# Substitutions in an antibody Fv against a HicA family toxin

The target is a type II toxin-antitoxin system HicA family toxin.

Target sequence: MRTRPATPAEVDSWLTVLQQRGHLHHAQSGPDNTWTVQRERHSRPWTLHHPVLAMDWIEELVREIQQENPETRR

Starting Fv, with VH and VL each numbered sequentially: VH: EVTLKESGPALVKPTQTLTLTCTFSGFSFSTSRVAVGWIRQPPGKALEWLANIRWSDDKLYNPSLKNRLTISKDTSKNQVVLTMTNMDPVDTATYYCARAILGRFNVWGQGTMVTVSS VL: DIQMTQSPSSLSASVGDRVTITCLASEDVSTFLAWYQQKPGKAPKLLIYATDKLQSGVPSRFSGSGSGTDYTLTISSLQPEDFATYYCQQAHHIPFTFGGGTKVEIK

Co-folded model of the target and the binder:
Amino acid sequence: MRTRPATPAEVDSWLTVLQQRGHLHHAQSGPDNTWTVQRERHSRPWTLHHPVLAMDWIEELVREIQQENPETRR
Amino acid sequence: EVTLKESGPALVKPTQTLTLTCTFSGFSFSTSRVAVGWIRQPPGKALEWLANIRWSDDKLYNPSLKNRLTISKDTSKNQVVLTMTNMDPVDTATYYCARAILGRFNVWGQGTMVTVSS
Amino acid sequence: DIQMTQSPSSLSASVGDRVTITCLASEDVSTFLAWYQQKPGKAPKLLIYATDKLQSGVPSRFSGSGSGTDYTLTISSLQPEDFATYYCQQAHHIPFTFGGGTKVEIK
Repeated sequence: MRTRPATPAEVDSWLTVLQQRGHLHHAQSGPDNTWTVQRERHSRPWTLHHPVLAMDWIEELVREIQQENPETRR
Repeated sequence: EVTLKESGPALVKPTQTLTLTCTFSGFSFSTSRVAVGWIRQPPGKALEWLANIRWSDDKLYNPSLKNRLTISKDTSKNQVVLTMTNMDPVDTATYYCARAILGRFNVWGQGTMVTVSS
Repeated sequence: DIQMTQSPSSLSASVGDRVTITCLASEDVSTFLAWYQQKPGKAPKLLIYATDKLQSGVPSRFSGSGSGTDYTLTISSLQPEDFATYYCQQAHHIPFTFGGGTKVEIK
């Protein structure tokens, strides 16, 4: 699927959905196009720097979710 | 099998614009959520990242060079093009294109040597 | 920019030796760290990504470890084909930056 260039709003939307679906423990936007994300409650928080790098990280997470639930991957 | 190959001039005069084309096979931007990037290496020196372009057409540039660089892609031709303006002898290097995932470069082209001199 | 400092800059070793290369980042790179091998006249080859994950096709004698700013590549038993220059690279922040390299030579 082709998407338009990554924006902070797109990153926010994806992180919100992933958190609502239980795939992230925590996600919060920060200053200067940064986001703090935490996969699980006991996981080390990570800072994502730049909307494009954040989208890369999100895409990898989605890929991992699809591998854990192969019915949605096919 | 994934391969990438760089093409472009071997010799460029100072102030000219360099245009490099990366032609790749074994993957495409229409079937893979990947990026292609450019990295250069001056003779005997360390690697320097230049730019990436994603399947989605998002672009990342090394901030120290961003006023000189333009990256673009042609998905139907499996090509990525880098232009670099105002070339200088210090830009003499081997230029590589590589497939990128999460900022790592997992398959590299063979590289093309570009010499900038009068 | 995140500076990547490798040590040593060069080393001499014999086949069968255990070799350890260190990469220090000027800022926390949160395990977004890769290691590359480059032989003279050739393109770099990805060995390790995400600190400790082995790229497909890379022998298990290569391993990586580290966190925060301190990272290590280890070759458990050096082989003749491992004489090369090794580079670390961070992928946490733009620009992506490489270390200065560590040249591993025959003793």

All structures and binding effects here are inferred by computation, not observed in experiments.

## Round 1: VL I94K

There is reason to expect that VL I94K makes binding much weaker. The isoleucine in CDR-L3 rests against target H50 and L53, whereas the lysine variant cannot be placed reliably. A charge is probably unwelcome on this largely nonpolar patch. The starting design remains the parent sequence, the best so far and the base for the next substitution.

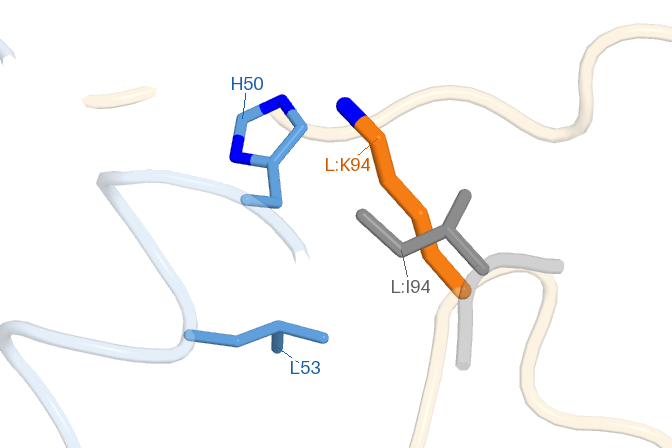
VL I94K overlaid on the parent's pose near target H50 and L53, with the old side chain gray, the new one orange and target residues blue. The close-ups each come from a single predicted structure, whose polar contacts are dashed; the text follows the consensus of the predictions, so the two can differ.

## Round 2: VL S30Q

The VL S30Q variant probably binds the target better. Serine in CDR-L1 contacts only target W46. Glutamine keeps that contact and reaches target T47, hydrogen bonding to both its backbone and its side chain. The extra length seems to bring an amide within range of this strand. This variant becomes the parent sequence.

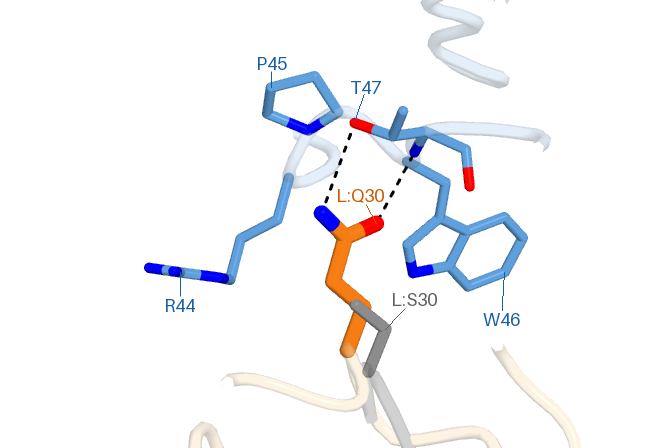
VL S30Q beside target R44, P45, W46 and T47.

## Round 3: VH W55Y

If VH W55Y is introduced, the prediction is essentially no change in binding. In CDR-H2, either ring touches target M1 and E59 and hydrogen bonds to the latter, so tyrosine appears to do the same job. It also meets target R2, and VH R33 and R54 gain contacts, without evident benefit. The parent sequence keeps tryptophan.

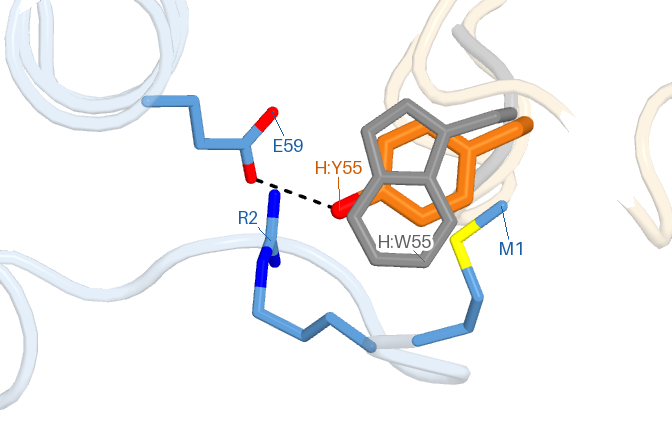
VH W55Y with target M1, R2 and E59.

## Round 4: VH R54K

VH R54K seems binding-neutral in the model. Lysine preserves the salt bridges from CDR-H2 to target D56 and E59, suggesting that positive charge is what counts here. The hydrogen bond from VH W55 and the contacts with target W57 drop away at no apparent net cost. Arginine stays.

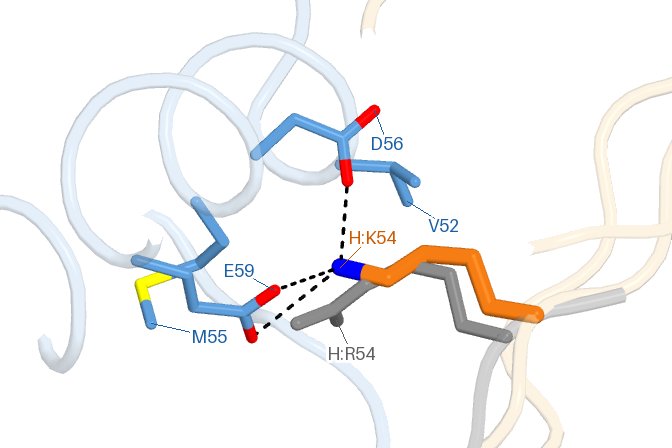
VH R54K among target V52, M55, D56 and E59.

## Round 5: VL F96V

We can expect VL F96V to weaken binding. Phenylalanine in CDR-L3 lies against target L53, while valine, presumably too short, makes no lasting contact with the target. VH L60 also loses target H50, and VL F32 loses target W57. The parent sequence is unchanged.

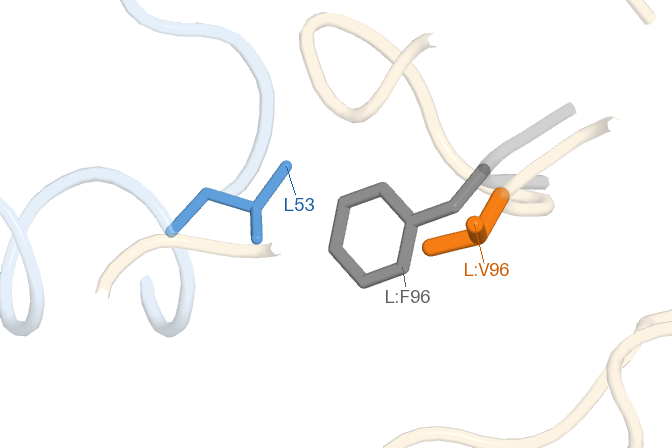
VL F96V next to target L53.

## Round 6: VH L102I

The VH L102I variant is predicted to bind worse. Leucine in CDR-H3 touches D56, W57 and E60 on the target helix, and isoleucine gives up the W57 contact. That loss need not be the cause: branching close to the backbone may simply fit this loop poorly. The substitution is set aside.

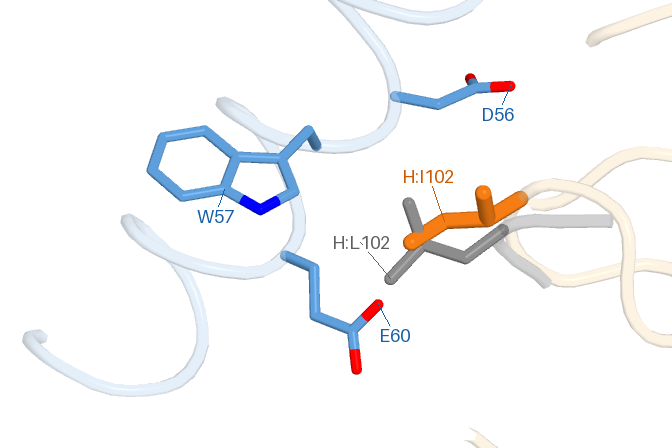
VH L102I with target D56, W57 and E60.

## Round 7: VH D58R

With VH D58R, the computed verdict is severely impaired binding. The CDR-H2 aspartate nestles against target P5, A6 and V52 and hydrogen bonds to the A6 backbone. The arginine variant yields no trustworthy pose. A short carboxylate can accept a hydrogen bond from a backbone NH, and arginine's long, positive side chain cannot, which may explain the result. Aspartate stays.

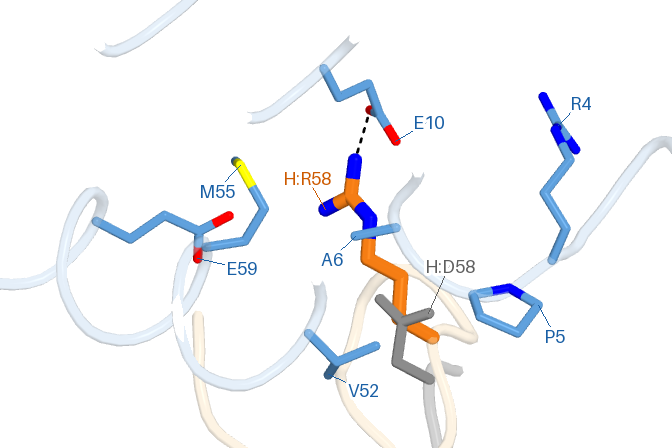
VH D58R with target residues including R4, P5, A6 and V52.

## Round 8: VL T31F

In the model, VL T31F seems to hurt binding. Threonine in CDR-L1 only grazes target W46, whereas phenylalanine makes fuller contact with it. The contacts therefore do not explain the decline. The parent sequence keeps threonine.

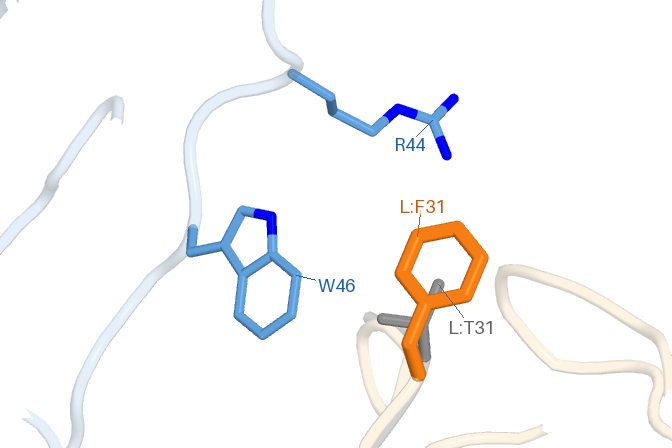
VL T31F near target R44 and W46.

## Round 9: VH D58K

There is reason to expect much weaker binding from VH D58K. Where aspartate holds the backbone of target A6, lysine leaves the complex without a dependable pose. Like arginine, it offers no side-chain acceptor, and its charge may be unfavorable near target R4. It is not carried forward.

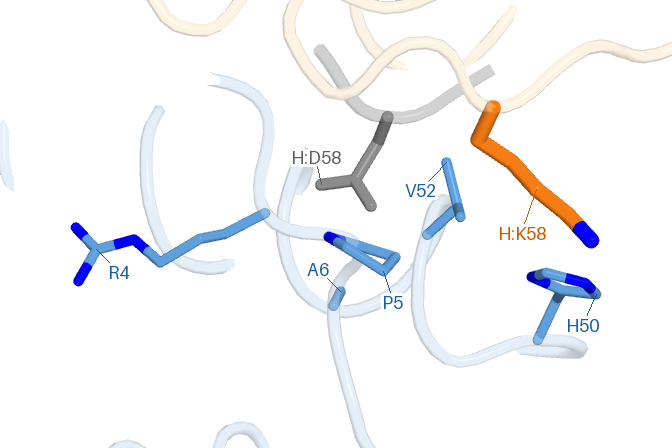
VH D58K with target R4, P5, A6, H50 and V52.

## Round 10: VL H92K

The VL H92K variant is expected to bind worse. Histidine in CDR-L3 contacts target T47 and H49. Lysine retains only H49, and nearby VL I94 loses target L53. A compact ring may seat this loop better than a flexible, charged chain does. Histidine is retained.

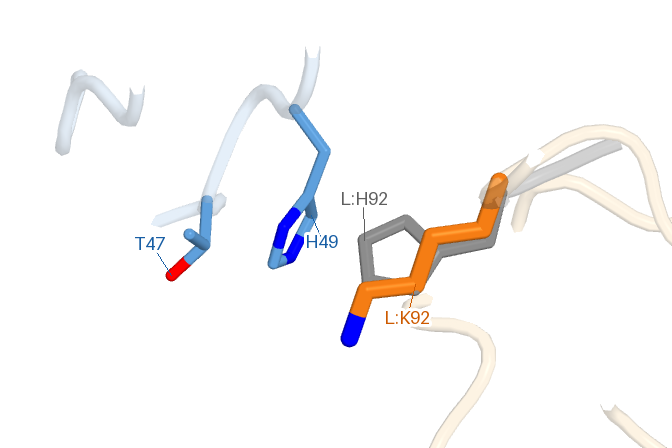
VL H92K beside target T47 and H49.

## Round 11: VL F32I

If VL F32I is introduced, the prediction is impaired binding. The CDR-L1 phenylalanine spans target W46 and W57, but isoleucine reaches only W46. Both side chains are hydrophobic, so the ring's reach and flat face probably matter. The parent sequence stands.

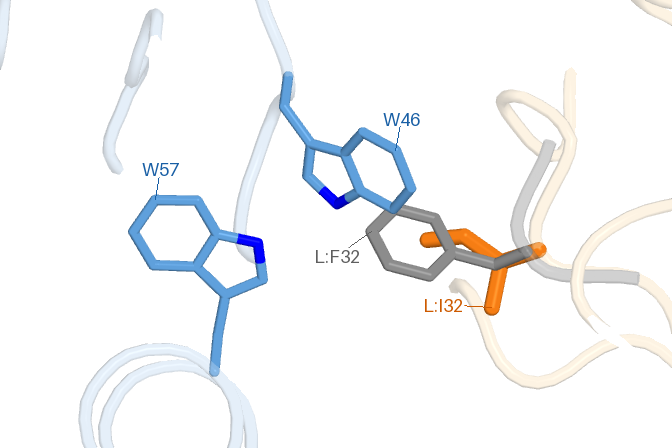
VL F32I with target W46 and W57.

## Round 12: VL Q30I

VL Q30I seems to hurt modelled binding badly. Glutamine hydrogen bonds to target T47, which isoleucine's side chain cannot do, and no reliable complex emerges. Since the original serine also lacks those bonds, a branched, nonpolar group may additionally be a poor match for the polar strand edge. Glutamine stays.

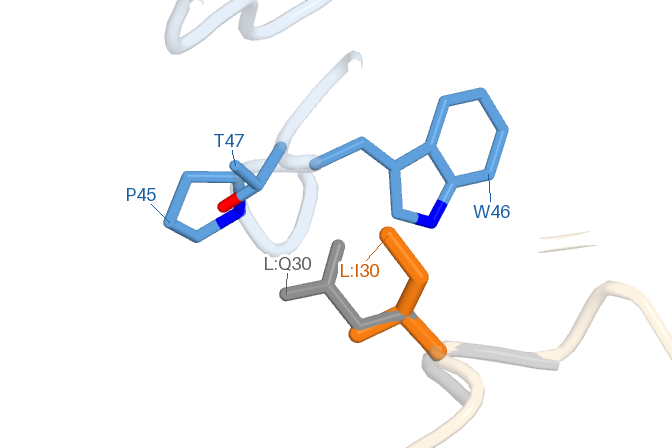
VL Q30I overlaid on the parent's pose near target P45, W46 and T47.

## Round 13: VH R54H

We can expect VH R54H to make binding weaker. Histidine touches target V52 and hydrogen bonds to target D56, but arginine's salt bridges to D56 and E59 disappear. VH W55 loses its hydrogen bond and VH L102 its contact with target W57. Those also go with the tolerated lysine, so the likelier cause is that histidine is mostly uncharged. Arginine is kept.

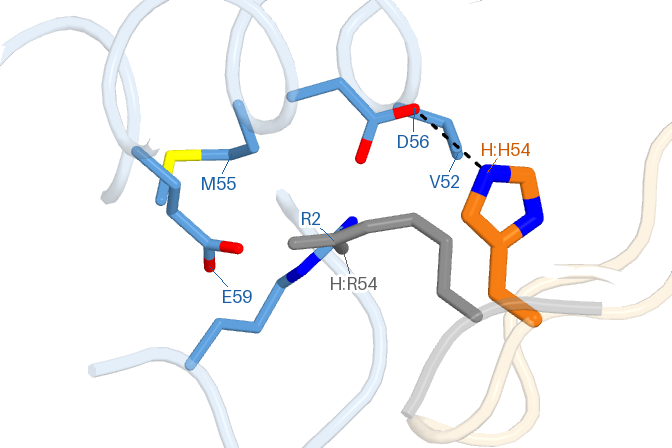
VH R54H among target R2, V52, M55, D56 and E59.

## Round 14: VH L102A

The VH L102A variant is predicted to bind better. Alanine gives up leucine's packing on the helix and merely brushes target D56 and E60, while VH L60 loses target H50. However, VH R104 now forms a salt bridge with target E60. A small residue may let CDR-H3 settle into this pairing in a way that leucine and isoleucine do not. The substitution joins VL S30Q in the parent sequence.

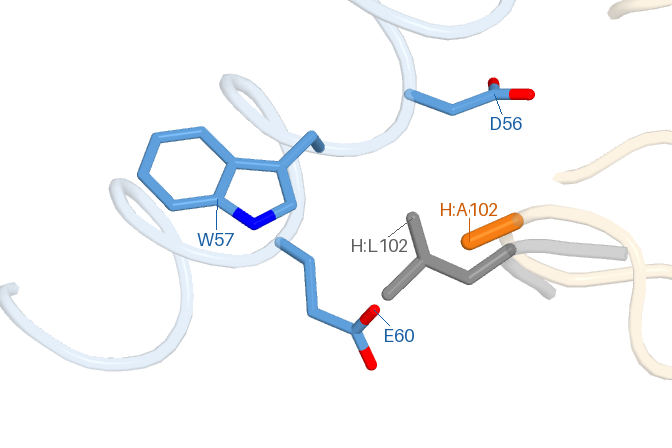
VH L102A with target D56, W57 and E60.

## Round 15: VH W55K

For VH W55K, the computed verdict is impaired binding. Tryptophan rests on target E59 and hydrogen bonds to it, whereas lysine finds no stable partner despite its complementary charge. Elsewhere, VH R33 pairs with target E60 but approaches the like-charged target R63, and VL Q30 loses its bond to the side chain of target T47. A ring seems better at holding a donor in place, and lysine is not adopted.

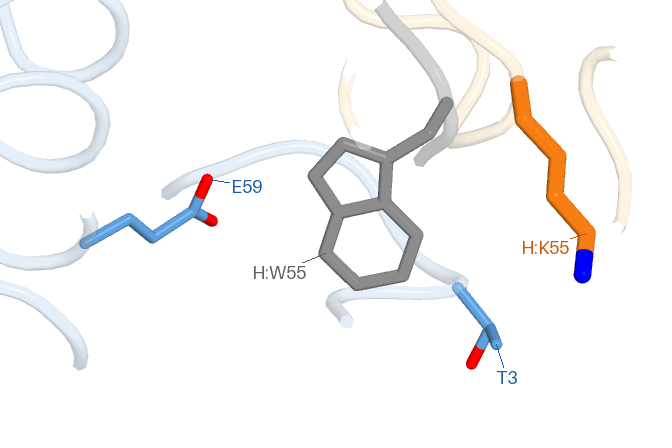
VH W55K near target T3 and E59.

## Round 16: VH S56I

There is reason to expect that VH S56I weakens binding greatly. Serine in CDR-H2 only skims target T3 and R4, while isoleucine presses against R2, T3 and R4. Meanwhile, VH W55 stops packing against target E59, and VL Q30 loses its bond to the side chain of target T47. Added bulk may shift the fit, though the contacts hardly account for so large a drop. Serine stays.

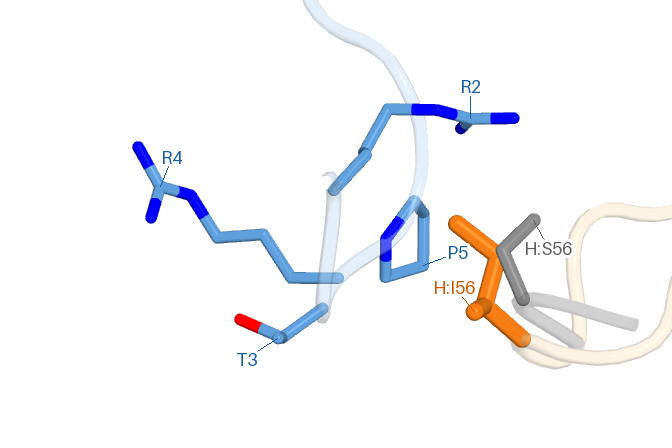
VH S56I beside target R2, T3, R4 and P5.

## Round 17: VH W55Y

On the current parent sequence, the VH W55Y variant is predicted to bind better. Tyrosine keeps the packing and hydrogen bond with target E59 and adds contact with target T3. VH L60 regains target H50, although VL Q30 loses its bond to the side chain of target T47. This substitution is neutral in round 3, and the two parents differ only by VH L102A, so its benefit appears to depend on that alanine. It is carried forward.

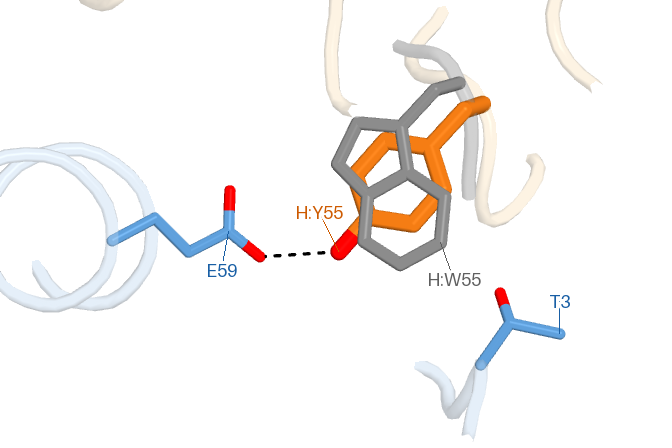
VH W55Y with target T3 and E59.

## The resulting design

The best design combines VL S30Q, VH L102A and VH W55Y. It is predicted to bind far better than the start, and its interface is modelled with confidence.

Final sequence: VH: EVTLKESGPALVKPTQTLTLTCTFSGFSFSTSRVAVGWIRQPPGKALEWLANIRYSDDKLYNPSLKNRLTISKDTSKNQVVLTMTNMDPVDTATYYCARAIAGRFNVWGQGTMVTVSS VL: DIQMTQSPSSLSASVGDRVTITCLASEDVQTFLAWYQQKPGKAPKLLIYATDKLQSGVPSRFSGSGSGTDYTLTISSLQPEDFATYYCQQAHHIPFTFGGGTKVEIK

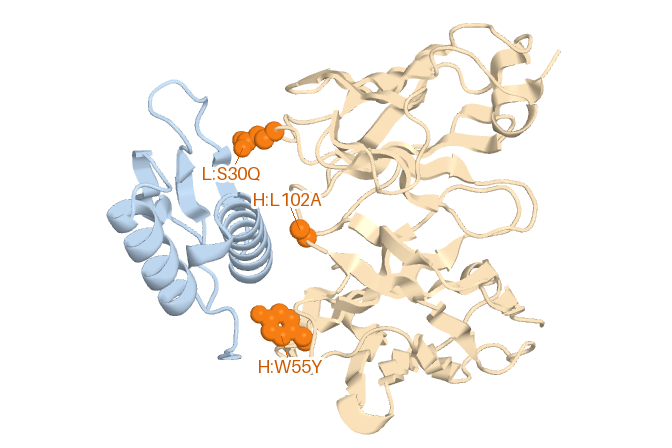
The whole final complex, with the target pale blue, the binder pale orange and the side chains that differ from the start as orange spheres.

## What this target wants from a binder

Along the target's acidic helix, the predictions favor arginine or lysine at VH 54 for target D56 and E59, and an aromatic hydrogen bond donor at VH 55 for target E59. They favor a small residue at VH 102, which accompanies a salt bridge between VH R104 and target E60. With alanine there, tyrosine is preferred at VH 55.

Where the target offers its backbone, they favor polar partners: aspartate at VH 58 for target A6 and glutamine at VL 30 for target T47. The remaining surfaces suit rings and nonpolar groups, with VL F32 on target W57, VL H92 on target H49, and VL I94 and F96 on target L53.

The predictions argue most strongly against positive charge at VH 58 or VL 94 and isoleucine at VH 56 or VL 30. They also disfavor lysine at VH 55 or VL 92, histidine at VH 54, isoleucine at VH 102, smaller aliphatic residues at VL 32 or 96, and phenylalanine at VL 31. On this target, more contact does not by itself mean better predicted binding.